# Designing a nanobody against PriB

The target is replication restart protein PriB: MTNRLVLSGTVCRAPLRKVSPSGIPHCQFVLEHRSVQEEAGFHRQAWCQMPVIVSGHENQAITHSITVGSRITVQGFISCHKAKNGLSKMVLHAEQIELIDSGD

The starting nanobody, numbered sequentially along its chain: DVQLVESGGGLVQPGGSLRLSCAASGFTSSTYTMGWFRQAPGKEREFIGAIDLRDGSAYYAVSEKGRFTISRDNSKNTLYLQMNSLRPEDTAVYYCAAGRSLLRSRRAEFWSYWGQGTLVTVSS

The predicted pose of the binder on its target:
Amino acid sequence: MTNRLVLSGTVCRAPLRKVSPSGIPHCQFVLEHRSVQEEAGFHRQAWCQMPVIVSGHENQAITHSITVGSRITVQGFISCHKAKNGLSKMVLHAEQIELIDSGD
Amino acid sequence: DVQLVESGGGLVQPGGSLRLSCAASGFTSSTYTMGWFRQAPGKEREFIGAIDLRDGSAYYAVSEKGRFTISRDNSKNTLYLQMNSLRPEDTAVYYCAAGRSLLRSRRAEFWSYWGQGTLVTVSS
């Protein structure tokens, strides 16, 4: 069953690193997306702050290259998680991250 | 432009060995991995293994049982696939690929550049 989200944006919150009770390392940051989309013949502003998680030992070293201000495209699957306060929180589980061309 | 050219395919008997090569050119600072996939008739492309160009380390399909080894010649920008103990089930077109993802990936859809492939036939 398909579960794929592709989102481009700027990292707006510094990565936080944790190790789960199972010993799996995780790196979480927030991707801020801003764009103009066409919908039903109109231009609409789209904005979100998406929590992104990168999991697993093999990917942790590379996440040190991701900092506030990094412009990236993330692809992966989404899942909701219950926080300790009982509210649901959507997280993008990264499977692919590409740097956006920085020819500025 | 990134260009990938595979060579070394052919007919080999079961139990035999074969070494495939991939000559690469045109990499950018955003090219982070090189790898091998294969596609048997009527099947999806299957990941074999890859090298992370940032540190030179290799990683393989979870199902890989140690018959295949990936290596790279940095001086010639060439990726190799050493295949041993070949079986008829290894008959496929073998593709060299390169990826732009910072993360290691084993899924063909996350790889950006592809060679034309080289046919390996394992038959007696």

Every structure described here, and every gain or loss, is a computational estimate rather than a measurement.

1. Q: In the nanobody's CDR3 loop, S101 rests on PriB's Q96 and hydrogen-bonds to its I97 backbone, while L103 nestles among PriB's V54, N59 and A94 through I97. What does S101→Y + L103→Y do? A: The predicted effect is strongly negative, and the starting design remains the incumbent. No reliable binding pose emerges, possibly because two bulky rings cannot fit where the loop lies so close to the target.

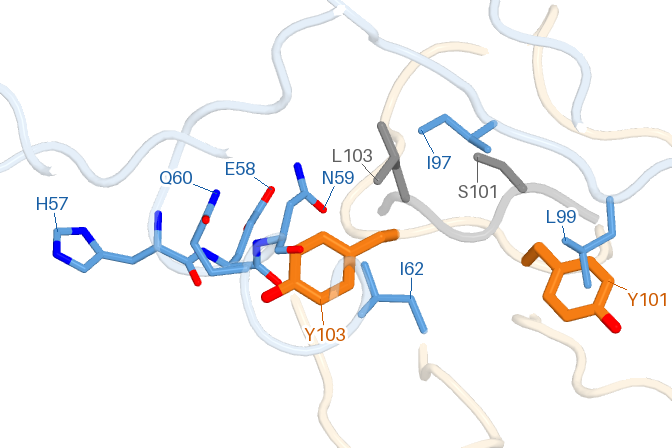
S101→Y + L103→Y is overlaid on the earlier pose near PriB's N59, I62 and I97, with old side chains gray, new ones orange and target residues blue. In every panel, a dashed line is a polar contact in that particular model; the text goes by what most predictions agree on, which may be fewer bonds.

2. Q: CDR3's R107 forms a salt bridge with PriB's E95 but sits near its like-charged R4. What happens if it changes along with S101, the partner of PriB's I97 backbone, in S101→D + R107→H? A: This candidate has a large negative predicted effect and cannot be placed with confidence. Adding an acid and removing a positive charge may be a poor match for PriB's acidic E95 and E98.

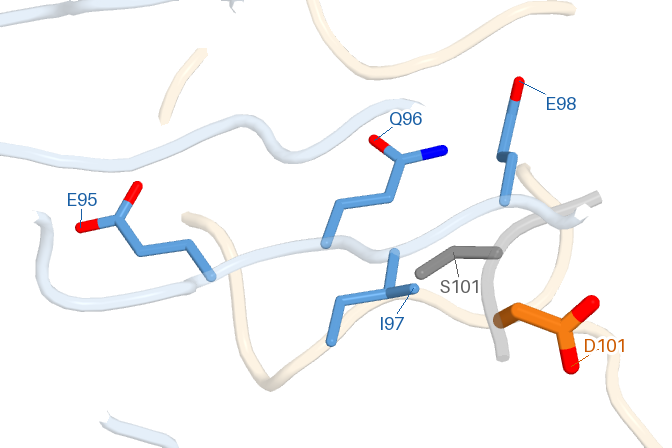
S101→D is shown beside PriB's E95 through E98.

3. Q: Also in CDR3, R100 pairs with PriB's E98, and F110 lies against PriB's Q75, E95 and Q96. How does R100→K + F110→H fare? A: The predicted effect is positive, making this the incumbent. K100 keeps the salt bridge. H110 gives up Q75, retains the backbone hydrogen bond to Q96 and adds a hydrogen bond to E95. A ring that can donate to the acid plausibly helps, though neither mutation is tested alone.

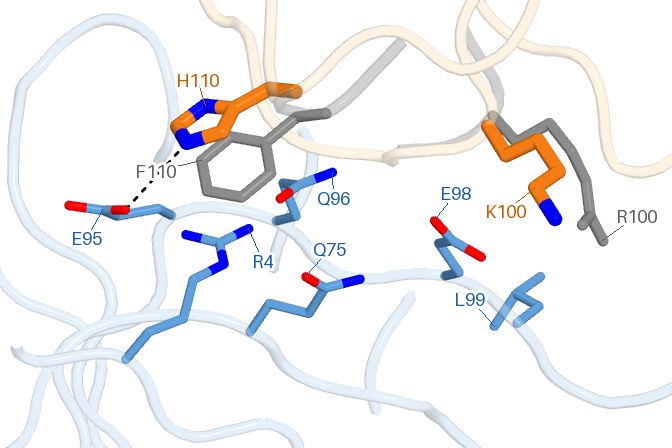
R100→K + F110→H appears with PriB's Q75, E95, Q96 and E98.

4. Q: The binder's R106, in CDR3, makes a salt bridge to PriB's E58, and its H110 now bonds to PriB's E95. What comes of R106→P + H110→F? A: The result is a strongly negative predicted effect, with no trustworthy pose. Neither replacement can make those polar interactions, and proline may also distort the loop.

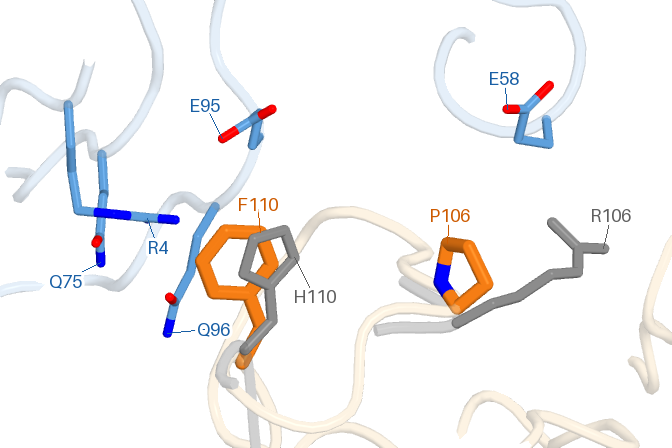
R106→P + H110→F is drawn with PriB's E58, E95 and Q96.

5. Q: CDR3's L102 touches PriB's I62, I97 and L99 and pairs backbone to backbone with I97. Next door, L103 fills the site by PriB's V54 and A94. What about L102→I + L103→H? A: The predicted effect is sharply negative, and the binding geometry is uncertain. Isoleucine preserves hydrophobic character, so the polar ring at 103 seems the likelier cause.

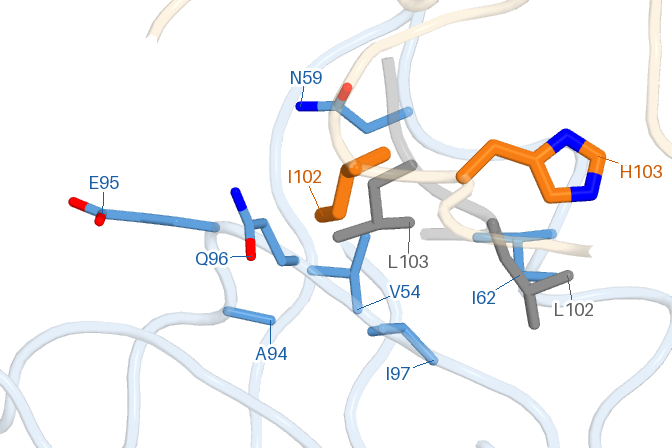
L102→I + L103→H is shown among PriB's V54, I62, A94 and I97.

6. Q: How does S101→R + L102→D play out, replacing the serine against PriB's Q96 and the leucine against its I62, I97 and L99? A: It has a large negative predicted effect and yields no convincing complex. Burying aspartate in a hydrophobic patch is probably costly, and arginine needs much more room than serine.

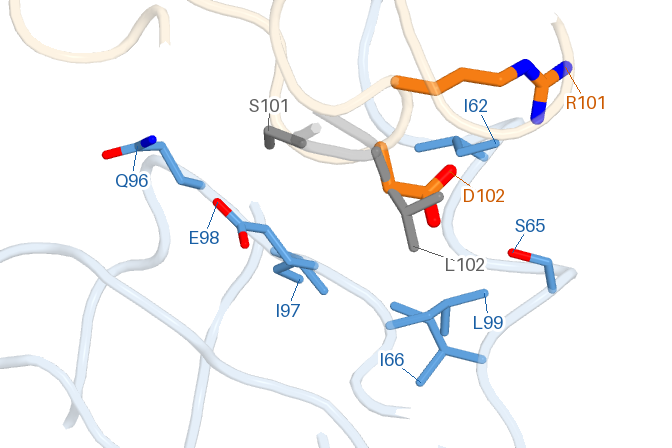
S101→R + L102→D is laid onto the earlier pose beside PriB's I62, Q96, I97 and L99.

7. Q: The binder's K100 pairs with PriB's E98, and its L103 sits between PriB's N59 and the A94 to I97 strand. What follows from K100→H + L103→Y? A: A strongly negative effect is predicted, without a dependable pose. Histidine, being mostly neutral, would be a weaker partner for E98, and tyrosine may overfill the leucine's site.

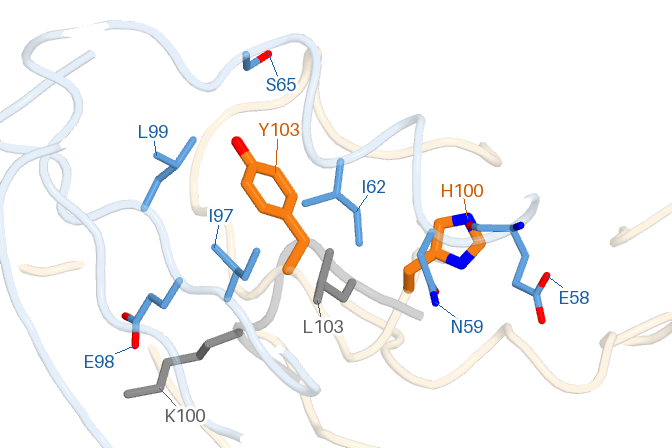
K100→H + L103→Y appears near PriB's N59, I62, I97 and E98.

8. Q: The binder's S101 and L102 both hydrogen-bond to the backbone of PriB's I97. What is the effect of S101→V + L102→E? A: The prediction is heavily negative, and the pose is unresolved. Valine lacks serine's hydroxyl, and glutamate brings charge to a nonpolar surface. Either could loosen the loop from the target strand.

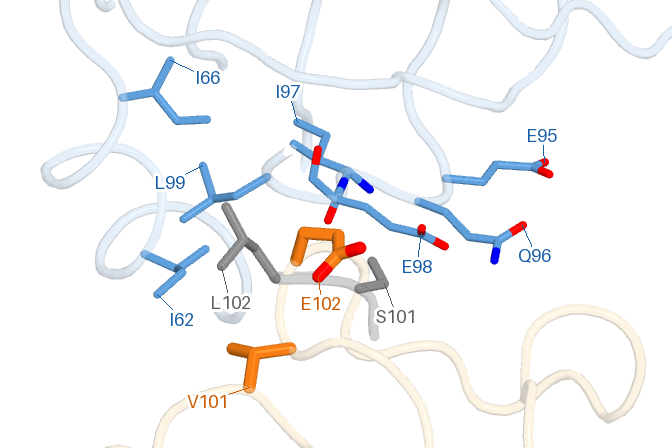
S101→V + L102→E is superimposed on the earlier pose near PriB's I62, I66, Q96 and I97.

9. Q: With the binder's K100 paired to PriB's E98 and its H110 bonded to PriB's E95, what does K100→R + H110→Q change? A: The predicted effect is negative, so candidate 3 stays the incumbent. R100 maintains the salt bridge, while Q110 holds on to PriB's Q96 but neither touches nor bonds to E95. That loss suggests that polarity alone does not replace the histidine ring.

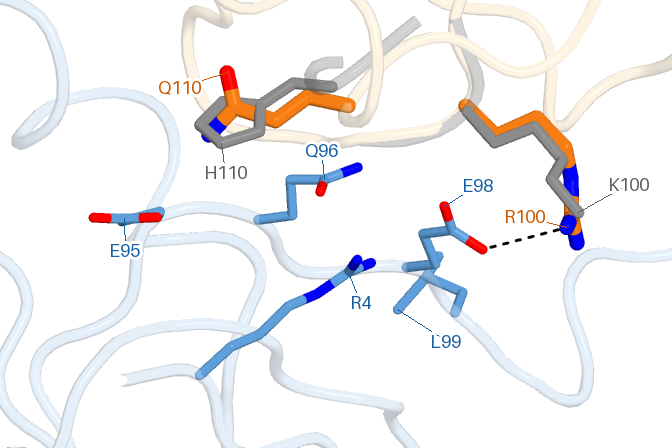
K100→R + H110→Q is shown with PriB's E95, Q96 and E98.

10. Q: S29, in CDR1, has no consistent target contact, while the binder's L102 lies on PriB's I62, I97 and L99. How does S29→I + L102→I compare? A: Its predicted effect is positive, and it becomes the incumbent. I29 reaches PriB's D101, and I102 adds PriB's I66 to the leucine's contacts. The branched isoleucine may fit this patch more snugly, although either mutation could supply the gain. The result also points toward L103→H as the trouble in candidate 5.

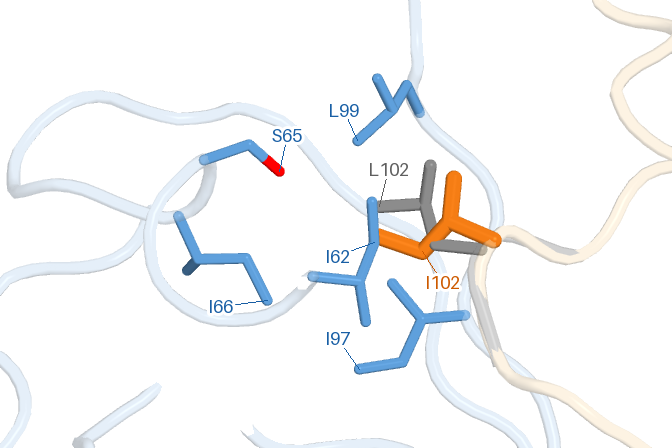
L102→I is drawn against PriB's I62, I66, I97 and L99.

11. Q: In CDR1, I29 now touches PriB's D101, and T31 has no lasting partner on the target. What does I29→R + T31→I bring? A: A positive predicted effect makes this candidate the incumbent. R29 only grazes PriB's G103, and I31 makes no persistent contact, so the contacts do not explain the gain.

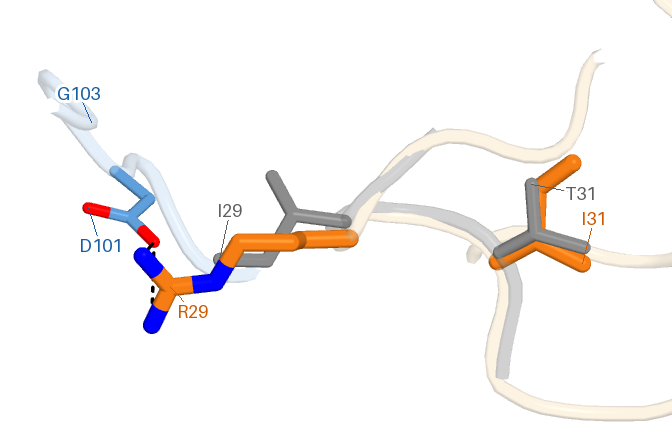
I29→R + T31→I appears with PriB's D101 and G103.

12. Q: CDR1's Y32 leans on PriB's L99, and the binder's L103 reaches PriB's V54 and A94. What happens with Y32→F + L103→N? A: The predicted effect is strongly negative. F32 still meets L99. N103 hydrogen-bonds to the backbone of PriB's E95 and I97 but leaves V54 and A94. The binder's S101 swaps its bond from PriB's I97 to Q96, and its R104 loses one to PriB's N59. The new polar bonds apparently cannot repay the lost packing.

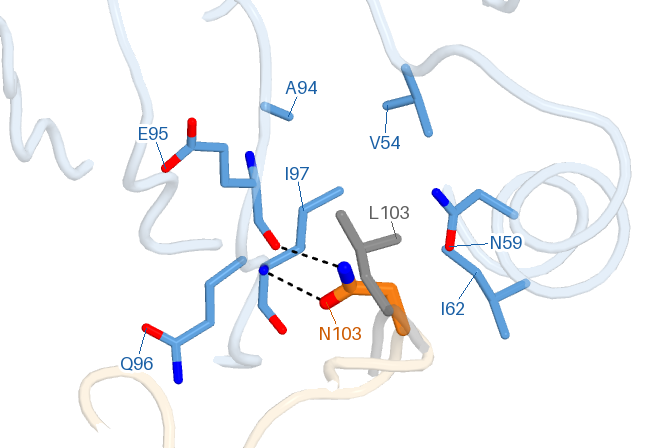
L103→N is shown among PriB's V54, A94, E95 and I97.

13. Q: The binder's I102 covers PriB's I62, I66, I97 and L99, beside L103 in the site around PriB's V54. How does I102→L + L103→F do? A: The predicted effect is large and negative. Both positions keep their partners, and F103 adds I62. However, the binder's Y32 leaves L99, and its R104 loses its packing and salt bridge with PriB's E58. Accommodating the larger ring may displace neighboring contacts.

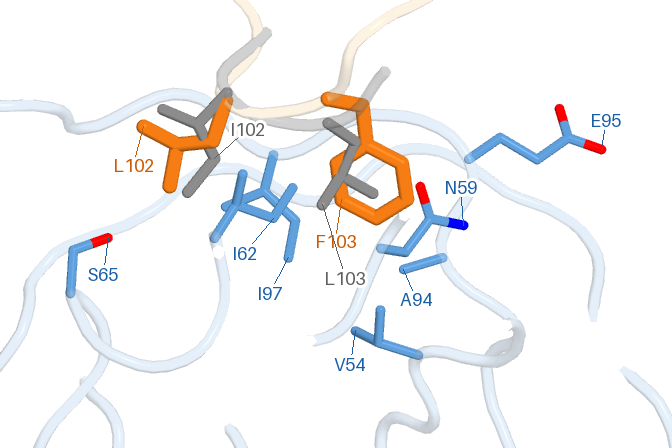
I102→L + L103→F is drawn with PriB's V54, N59, I62 and I97.

14. Q: What about L103→M + R106→A, which replaces the leucine touching PriB's V54 and the arginine paired with its E58? A: Here the predicted effect is negative. M103 retains most of the leucine's contacts but misses V54, and A106 has no stable partner. The binder's I102 also loses PriB's I66, and its R104 loses bonds to PriB's E58 and N59. Looser packing and lost charge pairing probably both contribute.

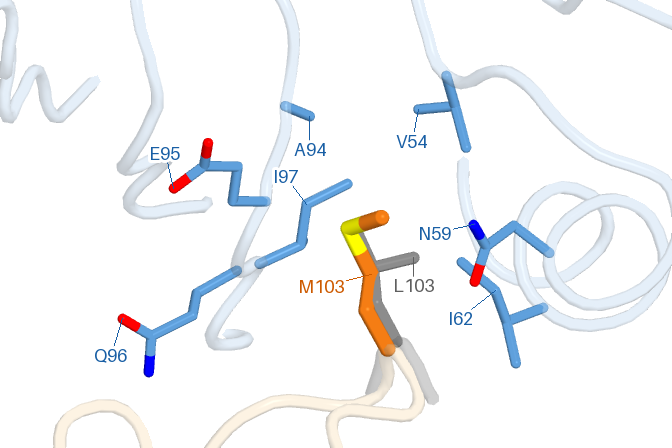
L103→M appears among PriB's V54, N59, A94 and I97.

15. Q: The binder's I102 spans PriB's I62, I66, I97 and L99, while its H110 bonds to PriB's E95 and Q96. What if I102→L + H110→F restores both starting residues? A: The effect is predicted to be strongly negative. L102 misses I62 and I66, F110 packs without either hydrogen bond, and the binder's Y32 leaves L99. A salt bridge gained between the binder's E109 and PriB's R4 seems too little to compensate.

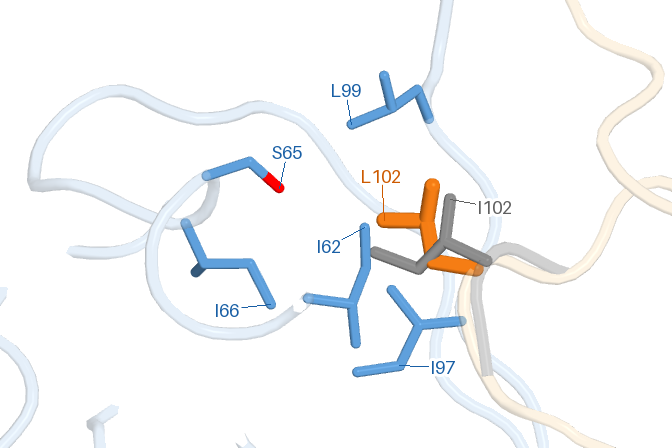
I102→L is shown beside PriB's I62, I66, I97 and L99.

16. Q: Y59, in CDR2, just brushes PriB's E58, whereas the binder's L103 is surrounded by PriB's V54, N59 and A94 through I97. Where does Y59→H + L103→N lead? A: It leads to a large negative predicted effect and no credible pose. The mutation shared with candidate 12 suggests that asparagine is a poor substitute for this leucine, though H59 may contribute.

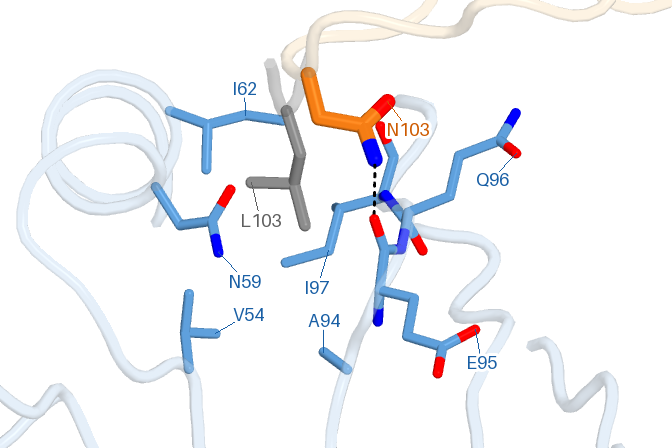
L103→N is drawn near PriB's V54, N59 and A94.

17. Q: CDR3's R104 forms a salt bridge with PriB's E58 and bonds through its backbone to PriB's N59, while the binder's S101 holds PriB's I97 backbone. What does S101→N + R104→Y do? A: Its predicted effect is sharply negative, with no well-defined complex. Tyrosine cannot supply the charge, and asparagine may crowd the serine's position.

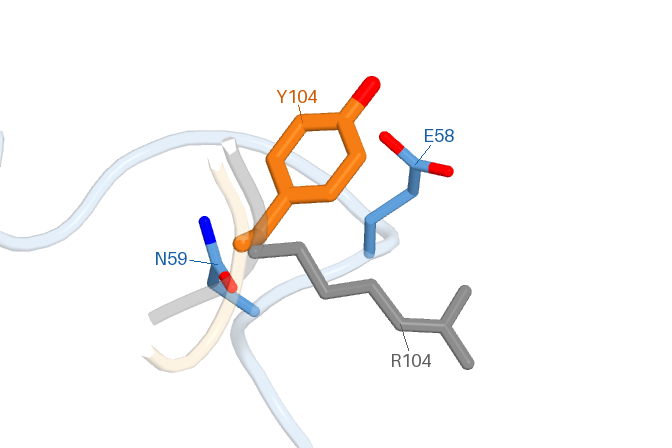
R104→Y is overlaid on the earlier pose beside PriB's E58 and N59.

18. Q: The binder's Y32 and K100 meet PriB's L99 and E98, respectively. How does Y32→N + K100→A turn out? A: The predicted effect is negative. N32 no longer reaches the target consistently, and A100 touches E98 without a salt bridge. The shorter side chains likely sacrifice both packing and electrostatic attraction.

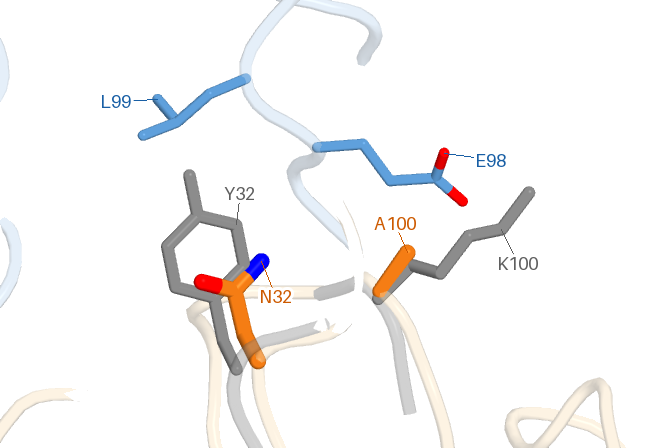
Y32→N + K100→A appears with PriB's E98 and L99.

19. Q: The binder's R29 skims PriB's G103, and its I102 rests on PriB's I62, I66, I97 and L99. What results from R29→Y + I102→L? A: A strongly negative predicted effect leaves the incumbent in place. Y29 makes only glancing contact with PriB's D101, L102 loses I62 and I66, and the binder's Y32 comes off L99. The resemblance to candidate 15 suggests that isoleucine seats the loop better, although the loss of R29 may matter too.

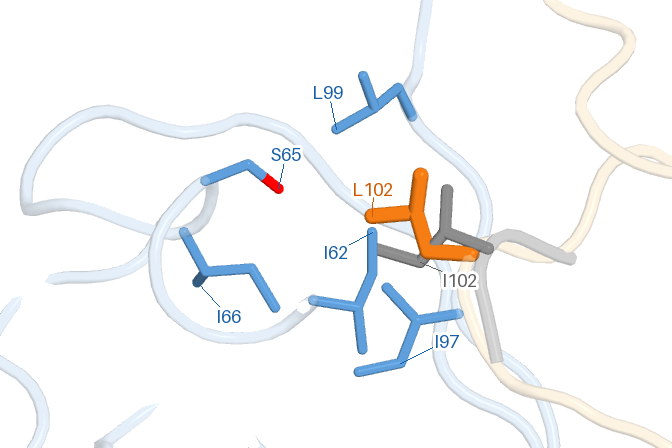
I102→L is drawn against PriB's I62, I66, I97 and L99.

The best design overall is candidate 11: DVQLVESGGGLVQPGGSLRLSCAASGFTRSIYTMGWFRQAPGKEREFIGAIDLRDGSAYYAVSEKGRFTISRDNSKNTLYLQMNSLRPEDTAVYYCAAGKSILRSRRAEHWSYWGQGTLVTVSS

It carries S29→R + T31→I + R100→K + L102→I + F110→H. Their combined predicted effect relative to the start is strongly positive, and the modelled interface has moderate confidence.

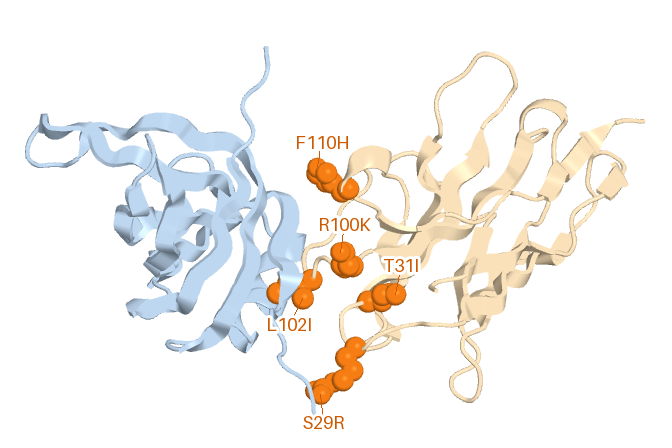
The final complex shows PriB in pale blue and the nanobody in pale orange, with the mutated side chains as orange spheres.

The predictions favor a CDR3 that lies along PriB's A94 to L99 strand with a hydrophobic center. Mutations always come in pairs here, so preferences at single positions are inferences. At binder position 101, a small serine suits the close approach to PriB's I97 backbone. Position 102 favors isoleucine, spanning PriB's I62, I66, I97 and L99. Position 103 favors leucine, reaching PriB's V54 and A94: every candidate that replaces it does worse, whether with an aromatic, polar or more flexible side chain.

Around that center, the predictions favor partners for PriB's acids: lysine at binder position 100 for E98, arginines at 104 and 106 for E58, and arginine at 107 and histidine at 110 for E95. The binder's Y32 and R54 add packing on PriB's L99 and I62, respectively. The changes to avoid are larger residues at 101, acids at 102, rings or polar groups at 103, and removal of the surrounding positive charges.